User: The target is a universal stress protein from Nocardioidaceae.

Target sequence: MSILLSYVPSESGNAAAGAAIAEAKAHGALLIVVNAVRGGALVDQRVATESALRSIVDRAREAGVQATVEQPESPDVVDALLDLITQHEARMVVIGTRHRSPVGKLVTGSTAQRILLDSPCPVLAVKAPAD

Starting minibinder: MSKEELEVLKELAKKIKKDIKEFKENGKVISSYKEYFEKLNEEDFKKLIKNKLEKDLKELIVYFEVDDFLYTLYLMYLTVKKLIKKN

Reply: Every structure and change in binding discussed here is a computational prediction, unconfirmed by measurement.

User: What happens with the binder swaps F23L, I30F, I61L and F69W?

Reply: The candidate ranks far worse than the start, which remains the incumbent. Originally, binder F69 on helix 4 rests against target T97, A112, L116 and A125, while F23 shares part of that patch and I30 meets target M92 and L124. The larger rings at 30 and 69 may crowd these surfaces, but no reliable complex emerges to show it.

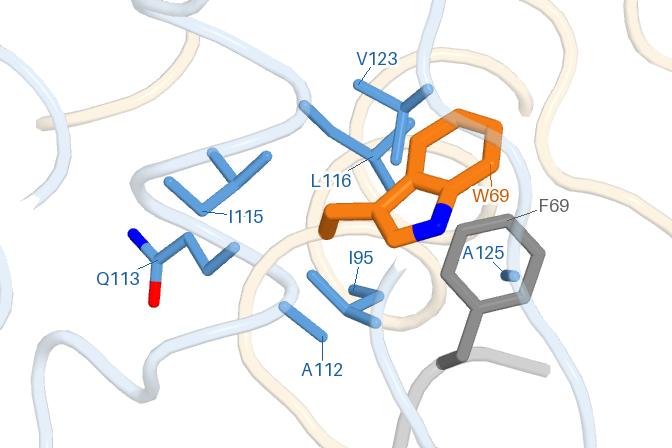
F69W overlaid on the earlier pose near target A112, L116 and A125, with the old side chain gray, the new one orange and target residues blue. Dashes in these pictures mark polar contacts in a single prediction; the discussion ignores those that don't recur across predictions.

User: How about G27L, I49W, K50R and F64L?

Reply: These are predicted to impair binding severely. In the incumbent, binder I49 and K50 on helix 3 lie against target L117, and K50 forms a salt bridge with D118. Arginine keeps that charge, whereas tryptophan needs much more room than isoleucine. With the binder's placement uncertain, crowding is only a guess.

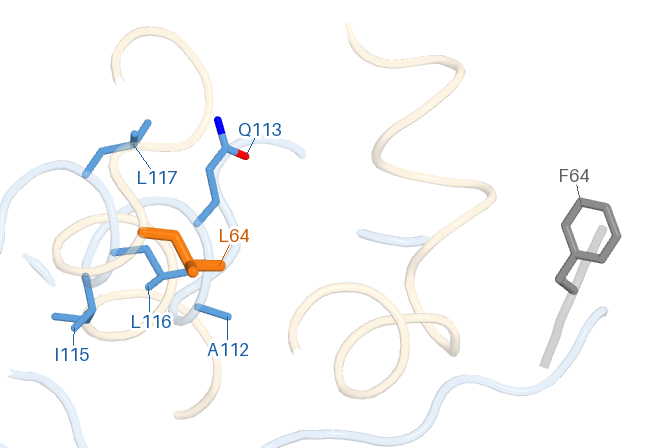
F64L overlaid on the earlier pose, with target Q113, L116 and L117.

User: And F37W, E54A, D67N and F69S?

Reply: This candidate also ranks far worse and has no dependable pose. Serine removes the ring that binder F69 presents to a largely nonpolar patch, a plausible cost. The other swaps alter binder residues that touch target L117, T108 and T97, so the cause stays open.

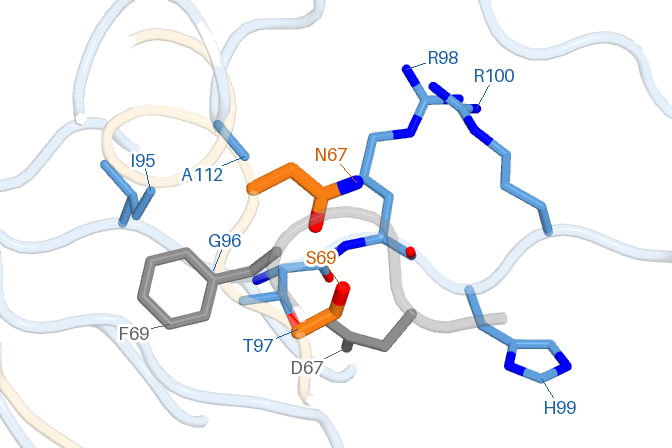
F69S and D67N overlaid on the earlier pose, near target T97, R98 and A112.

User: What do S32N, E65K, V66E and Y71G do?

Reply: Together they are predicted to improve binding, and this candidate becomes the incumbent. At the end of helix 3, binder E66 forms a salt bridge with target K127, while K65 takes over the backbone hydrogen bond to R100 from V66. Binder N32 still touches target P122, and position 71 stays off the interface.

Elsewhere, binder F64 settles against target L106 and K52 bonds to its backbone, though L53 and K58 lose contacts. Either the charge pair or the new hold on L106 could help, but no swap is isolated.

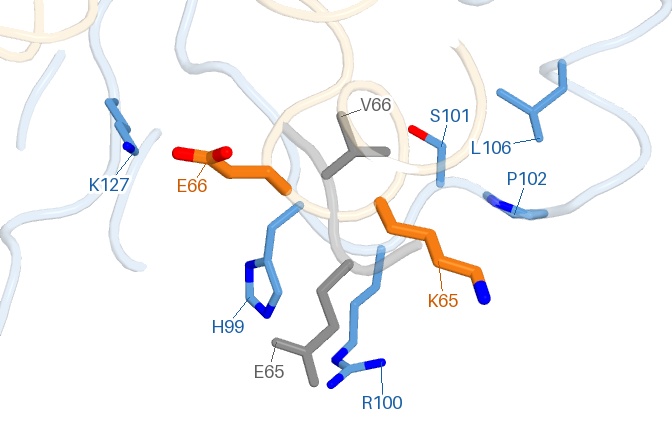
E65K and V66E beside target H99, R100 and K127.

User: With those carried forward, what about K28R, S31P, D67P and F69H?

Reply: Binding is predicted to be greatly impaired, and the complex cannot be modelled reliably. Binder S31 pairs its strand backbone with target V123, and proline lacks the amide hydrogen such pairing often uses. D67P also removes a side chain able to hydrogen-bond with target T97, and histidine makes position 69 more polar. Any of these could contribute.

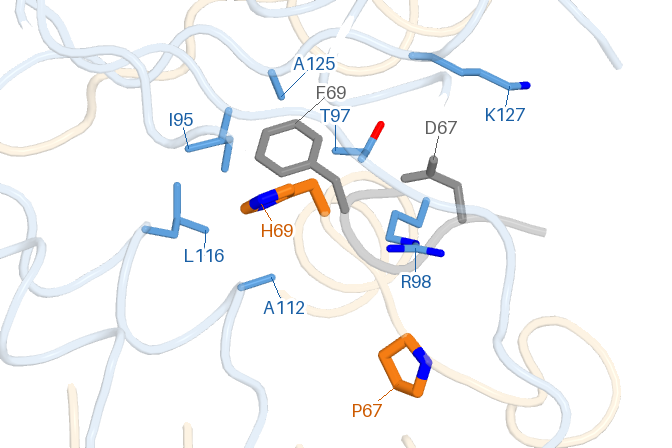
F69H and D67P near target T97, L116 and A125.

User: Where do G27K, K28Y, K46R and T72S leave things?

Reply: They rank about level with the incumbent, which stays. Binder K27 retains the backbone bond to target K127, Y28 reaches L124 as well as V126, and R46 preserves the salt bridge with D118. Binder S72 gives up target L116 but bonds to the backbone of Q113, while E66 loses its salt bridge. Gains and losses may cancel.

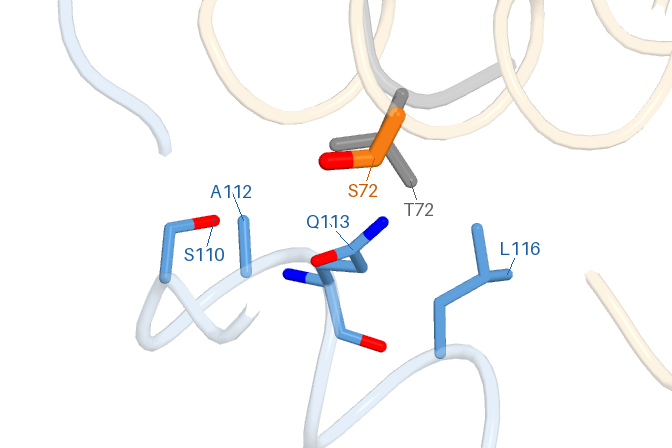
T72S beside target A112, Q113 and L116.

User: Next are V29E, Y33A, K46E and K52Q.

Reply: That combination ranks far worse, with no trustworthy pose. K46E puts a negative charge where the binder's lysine pairs with target D118, which could turn attraction into repulsion. Y33A removes a ring from target L116, and the other swaps alter residues that bond to the backbones of target A125 and L106.

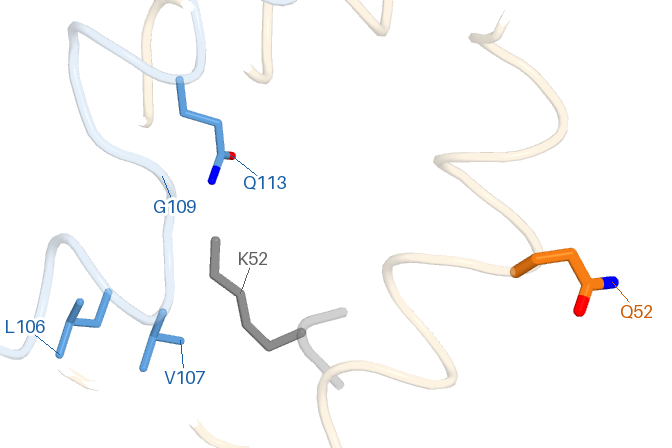
K52Q overlaid on the earlier pose, near target L106 and V107.

User: What follows from G27S, K46G, D68T and F69M?

Reply: The prediction is greatly impaired binding. Binder S27 keeps its backbone bond, but G46 no longer holds target L117 or D118. Binder T68 touches target L106 in place of the hydrogen bonds D68 makes to the R98 backbone, and M69 loses A112. Several anchors seem to loosen at once.

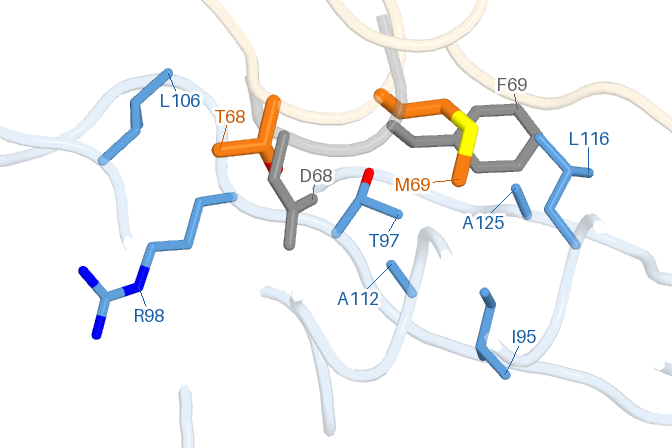
F69M and D68T with target T97, R98, L106 and A112.

User: How do K46Y, I49V, D67L and D68A fare?

Reply: They rank far worse. The binder shifts, and none of the new residues keeps a stable hold on the target. Binder positions 46 and 49 leave the L117 and D118 patch, while 67 and 68 lose their hydrogen bonds to target T97 and R98. Nonpolar side chains cannot supply the polar contacts of the aspartates, which may explain part of the drop.

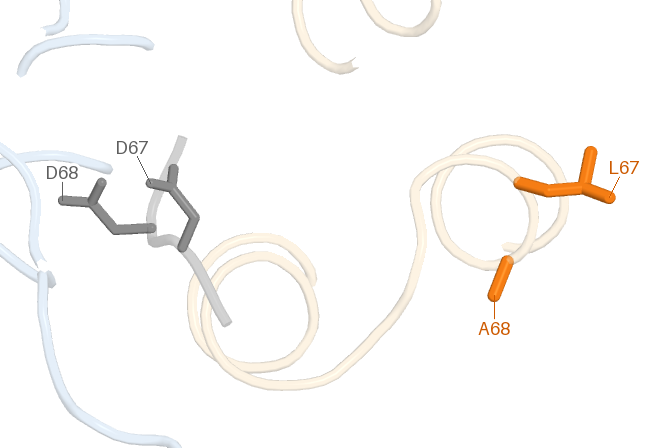
D68A and D67L, with the old binder overlaid on the new pose and no target residue close enough to draw.

User: Suppose the swaps are K52E, E66D, D68P and F69S.

Reply: The candidate again ranks far worse. Binder P68 only grazes target R98, and S69 retains just T97 from the ring's broad footprint, so the start of helix 4 probably loses much of its grip. Binder E52 leaves target L106 and V107, and the shorter D66 bonds to the R100 backbone instead of pairing with K127.

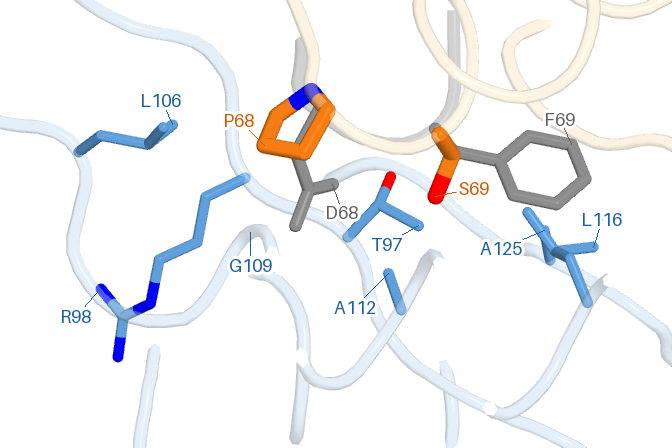
F69S and D68P near target T97, R98 and L116.

User: What about K34V, K46G, K52Y and F69L?

Reply: These are predicted to impair binding sharply. Binder V34 still meets target P120, but G46 forfeits the D118 salt bridge and Y52 leaves the interface. Binder L69 keeps target T97, L116 and A125 yet misses A112, as methionine does. Hydrophobicity alone may be insufficient there, although both of those candidates also carry K46G.

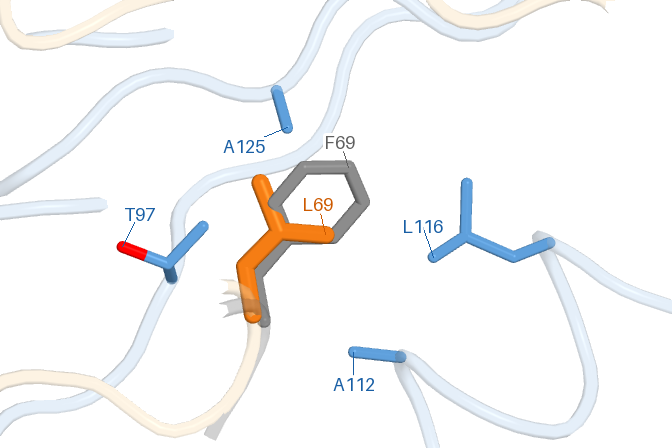
F69L among target T97, A112, L116 and A125.

User: And K28Y, V29M, K50Y and D67L?

Reply: This set ranks far worse, despite new contacts. Binder Y50, replacing a lysine that makes no lasting contact in the incumbent, lies against target R114 and L117 and hydrogen-bonds to D118. The binder strand keeps its hold, but the pose shifts, L67 loses the bond to target T97, and K52 and F64 release L106. Those losses may outweigh the gain.

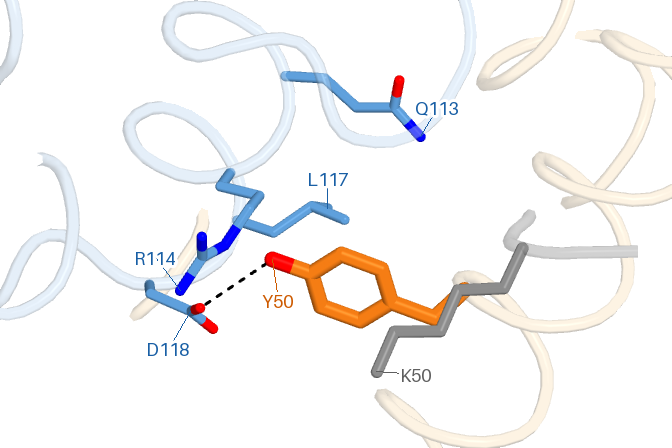
K50Y beside target R114, L117 and D118.

User: What is the outcome for F23S, F64S, D67Y and D68P?

Reply: A large impairment of binding is predicted. Serines at binder positions 23 and 64 lose the contacts their rings make with the target's A125 region and L106, respectively. Binder Y67 finds a hydrogen bond to target K127, but P68 loses the bonds to R98. The new bond seems a poor trade for the lost nonpolar surface and loop anchoring.

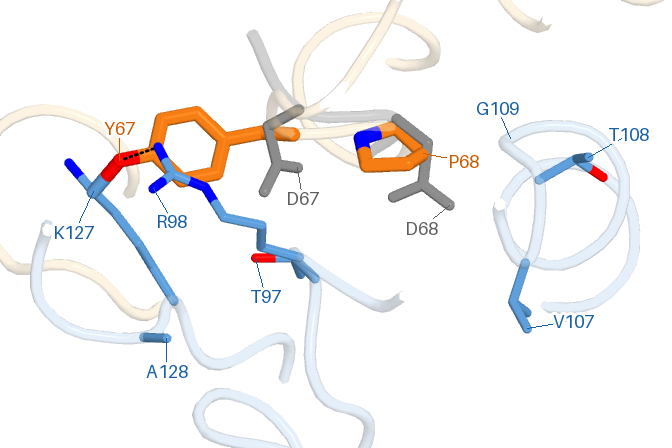
D68P and D67Y near target T97, R98 and K127.

User: How does a candidate with F37Y, K52I, E66L and F69A compare?

Reply: It ranks worse than the incumbent. Binder A69 touches only target T97, Y37 just brushes L117, and I52 and L66 lose their predecessors' contacts. The salt bridge from binder K46 to target D118 also disappears. The contacts do not explain why the drop is smaller than with the other changes at 69.

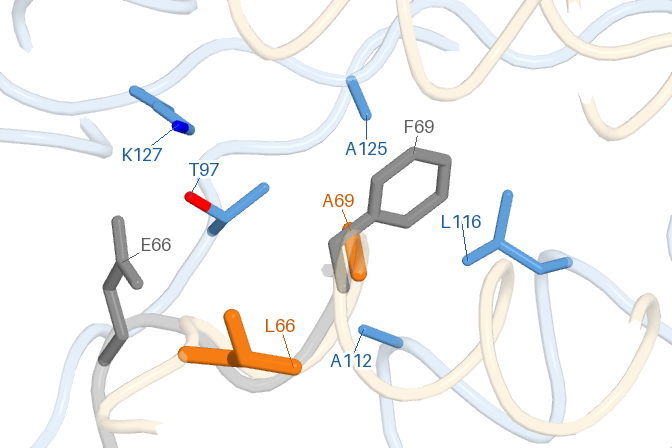
F69A and E66L near target T97, L116 and K127.

User: What comes of S31A, F37L, E42L and T72A?

Reply: This candidate ranks better and takes over as the incumbent. Binder A31 keeps the backbone bond to target V123, and L37 still covers L117. Binder L42 only skims target L117 and D118, but it removes a negative charge near that aspartate. On helix 4, binder A72 touches target A112 and Q113, where threonine touches Q113 and L116.

Binder F45 also gains target L117 and I61 gains L106, although K52 loses its hydrogen bond. A closer nonpolar fit is a reasonable inference, with the credit belonging to the set.

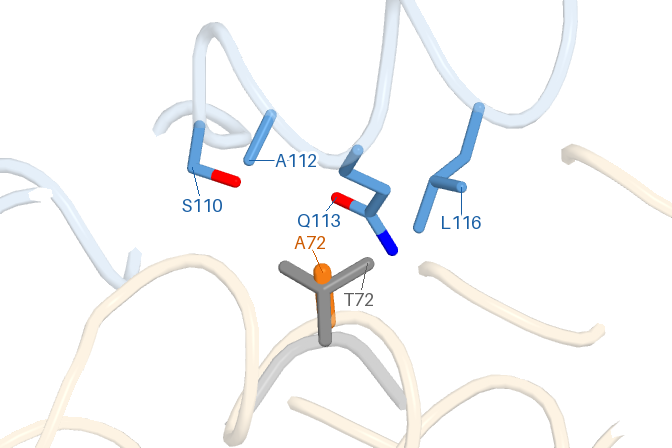
T72A beside target A112, Q113 and L116.

User: Building on that incumbent, what do E25K, K28Y, E66K and D67N do?

Reply: Binding is predicted to be essentially unchanged, so the incumbent stays. Binder position 25 remains off the interface, and Y28 again adds target L124. Binder N67 keeps the hydrogen bond to target T97, suggesting that its charge is dispensable. E66 has only marginal contacts in this incumbent, which may be why reversing its charge is tolerated.

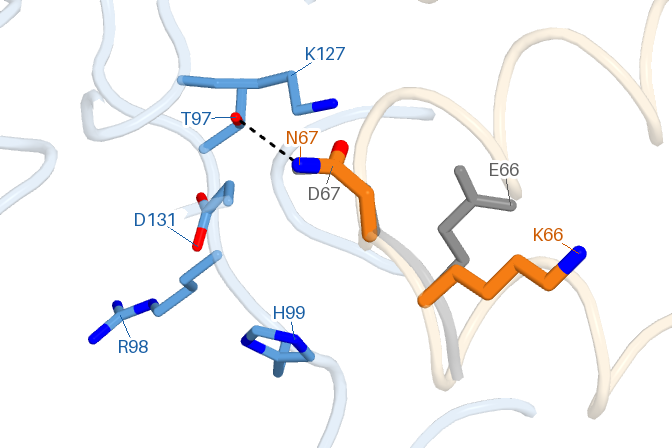
D67N and E66K near target T97, H99 and K127.

User: What about N32S, I61E, K65E and D68N?

Reply: They rank far worse, and the pose moves. Two swaps restore starting residues, with binder S32 still touching target P122. I61E puts a charge where the binder meets nonpolar target V103 and L106, and that contact vanishes. Binder N68 loses the R98 hydrogen bonds despite resembling aspartate in shape. Either change could account for much of the drop.

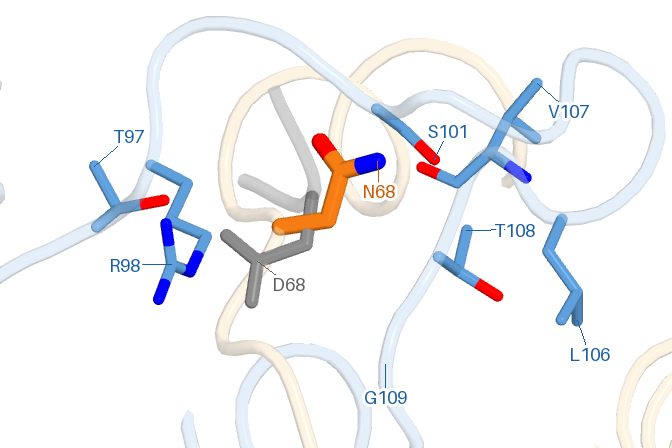
D68N near target T97, R98 and L106.

User: And K24E, I49M, F64Y and K86R?

Reply: These are predicted to impair binding markedly. Binder M49 keeps target Q113 and L117, while E24 and R86 make little or no contact. Binder Y64 moves from target L106 to S101, and the neighboring loop changes partners, with D68 losing its backbone pairing to R98. The added hydroxyl may suit the leucine surface poorly, though it is not tested alone.

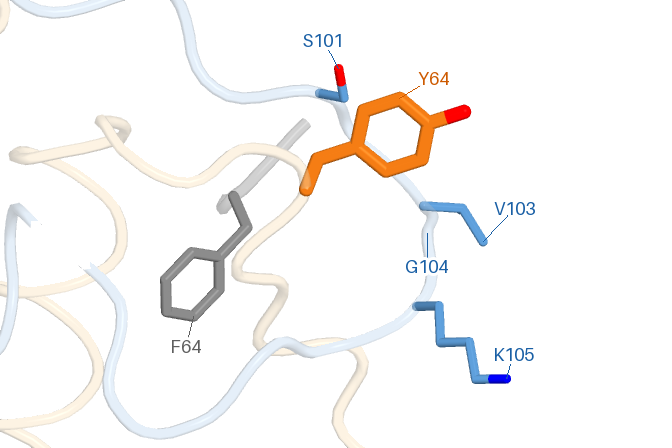
F64Y near target S101 and V103, with the old binder overlaid on the new pose.

User: What happens with F23M, G27W, F69D and M76G?

Reply: The candidate ranks far worse and sits differently on the target. Binder D69 hydrogen-bonds to target S110 but abandons I95, T97, L116 and A125. Binder G76 loses target L116 and L117, and M23 loses T97. W27 reaches target P129, apparently too little to offset the lost nonpolar contact.

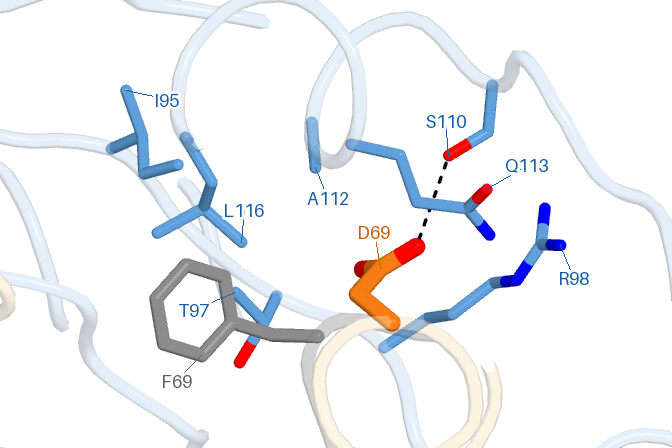
F69D near target S110, A112 and L116.

User: Which design is best overall, and what does this target want?

Reply: The best is the incumbent, carrying S31A, S32N, F37L, E42L, E65K, V66E, Y71G and T72A. It ranks far better than the start, and its interface is modelled with confidence.

Final sequence: MSKEELEVLKELAKKIKKDIKEFKENGKVIANYKEYLEKLNLEDFKKLIKNKLEKDLKELIVYFKEDDFLGALYLMYLTVKKLIKKN

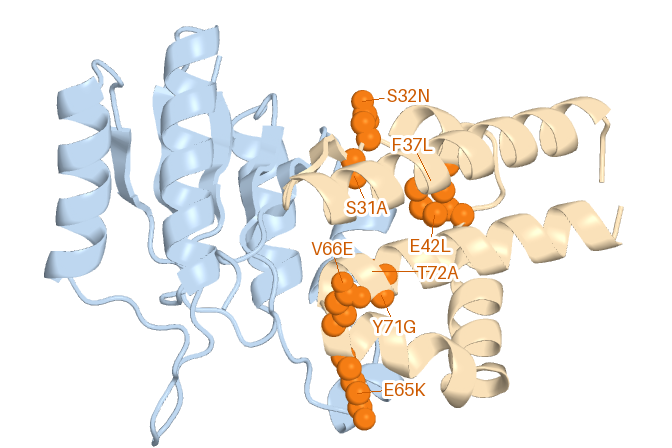
The whole final complex, with the target pale blue, the binder pale orange and side chains that differ from the start as orange spheres.

The predictions favor a binder strand whose backbone, at positions 29 and 31, pairs with target A125 and V123, beside a broad nonpolar surface. Binder F69 spans target I95, T97, A112, L116 and A125, with F23 alongside and a small alanine at 72. Binder L37, F45, I49 and M76 cover target L117, while L57, I61 and F64 cover L106.

Around that surface, they favor a positive side chain at binder 46 for target D118, aspartate or asparagine at 67 for T97, and aspartate at 68 for the R98 backbone. Binder positions 25, 28 and 66 appear more forgiving.

Since swaps always come in groups, the warnings are inferences. The predictions disfavor replacing binder F69, D68, F23 or F64, removing the positive charge at 46, putting proline in the strand, and placing acidic side chains against the target's nonpolar patches.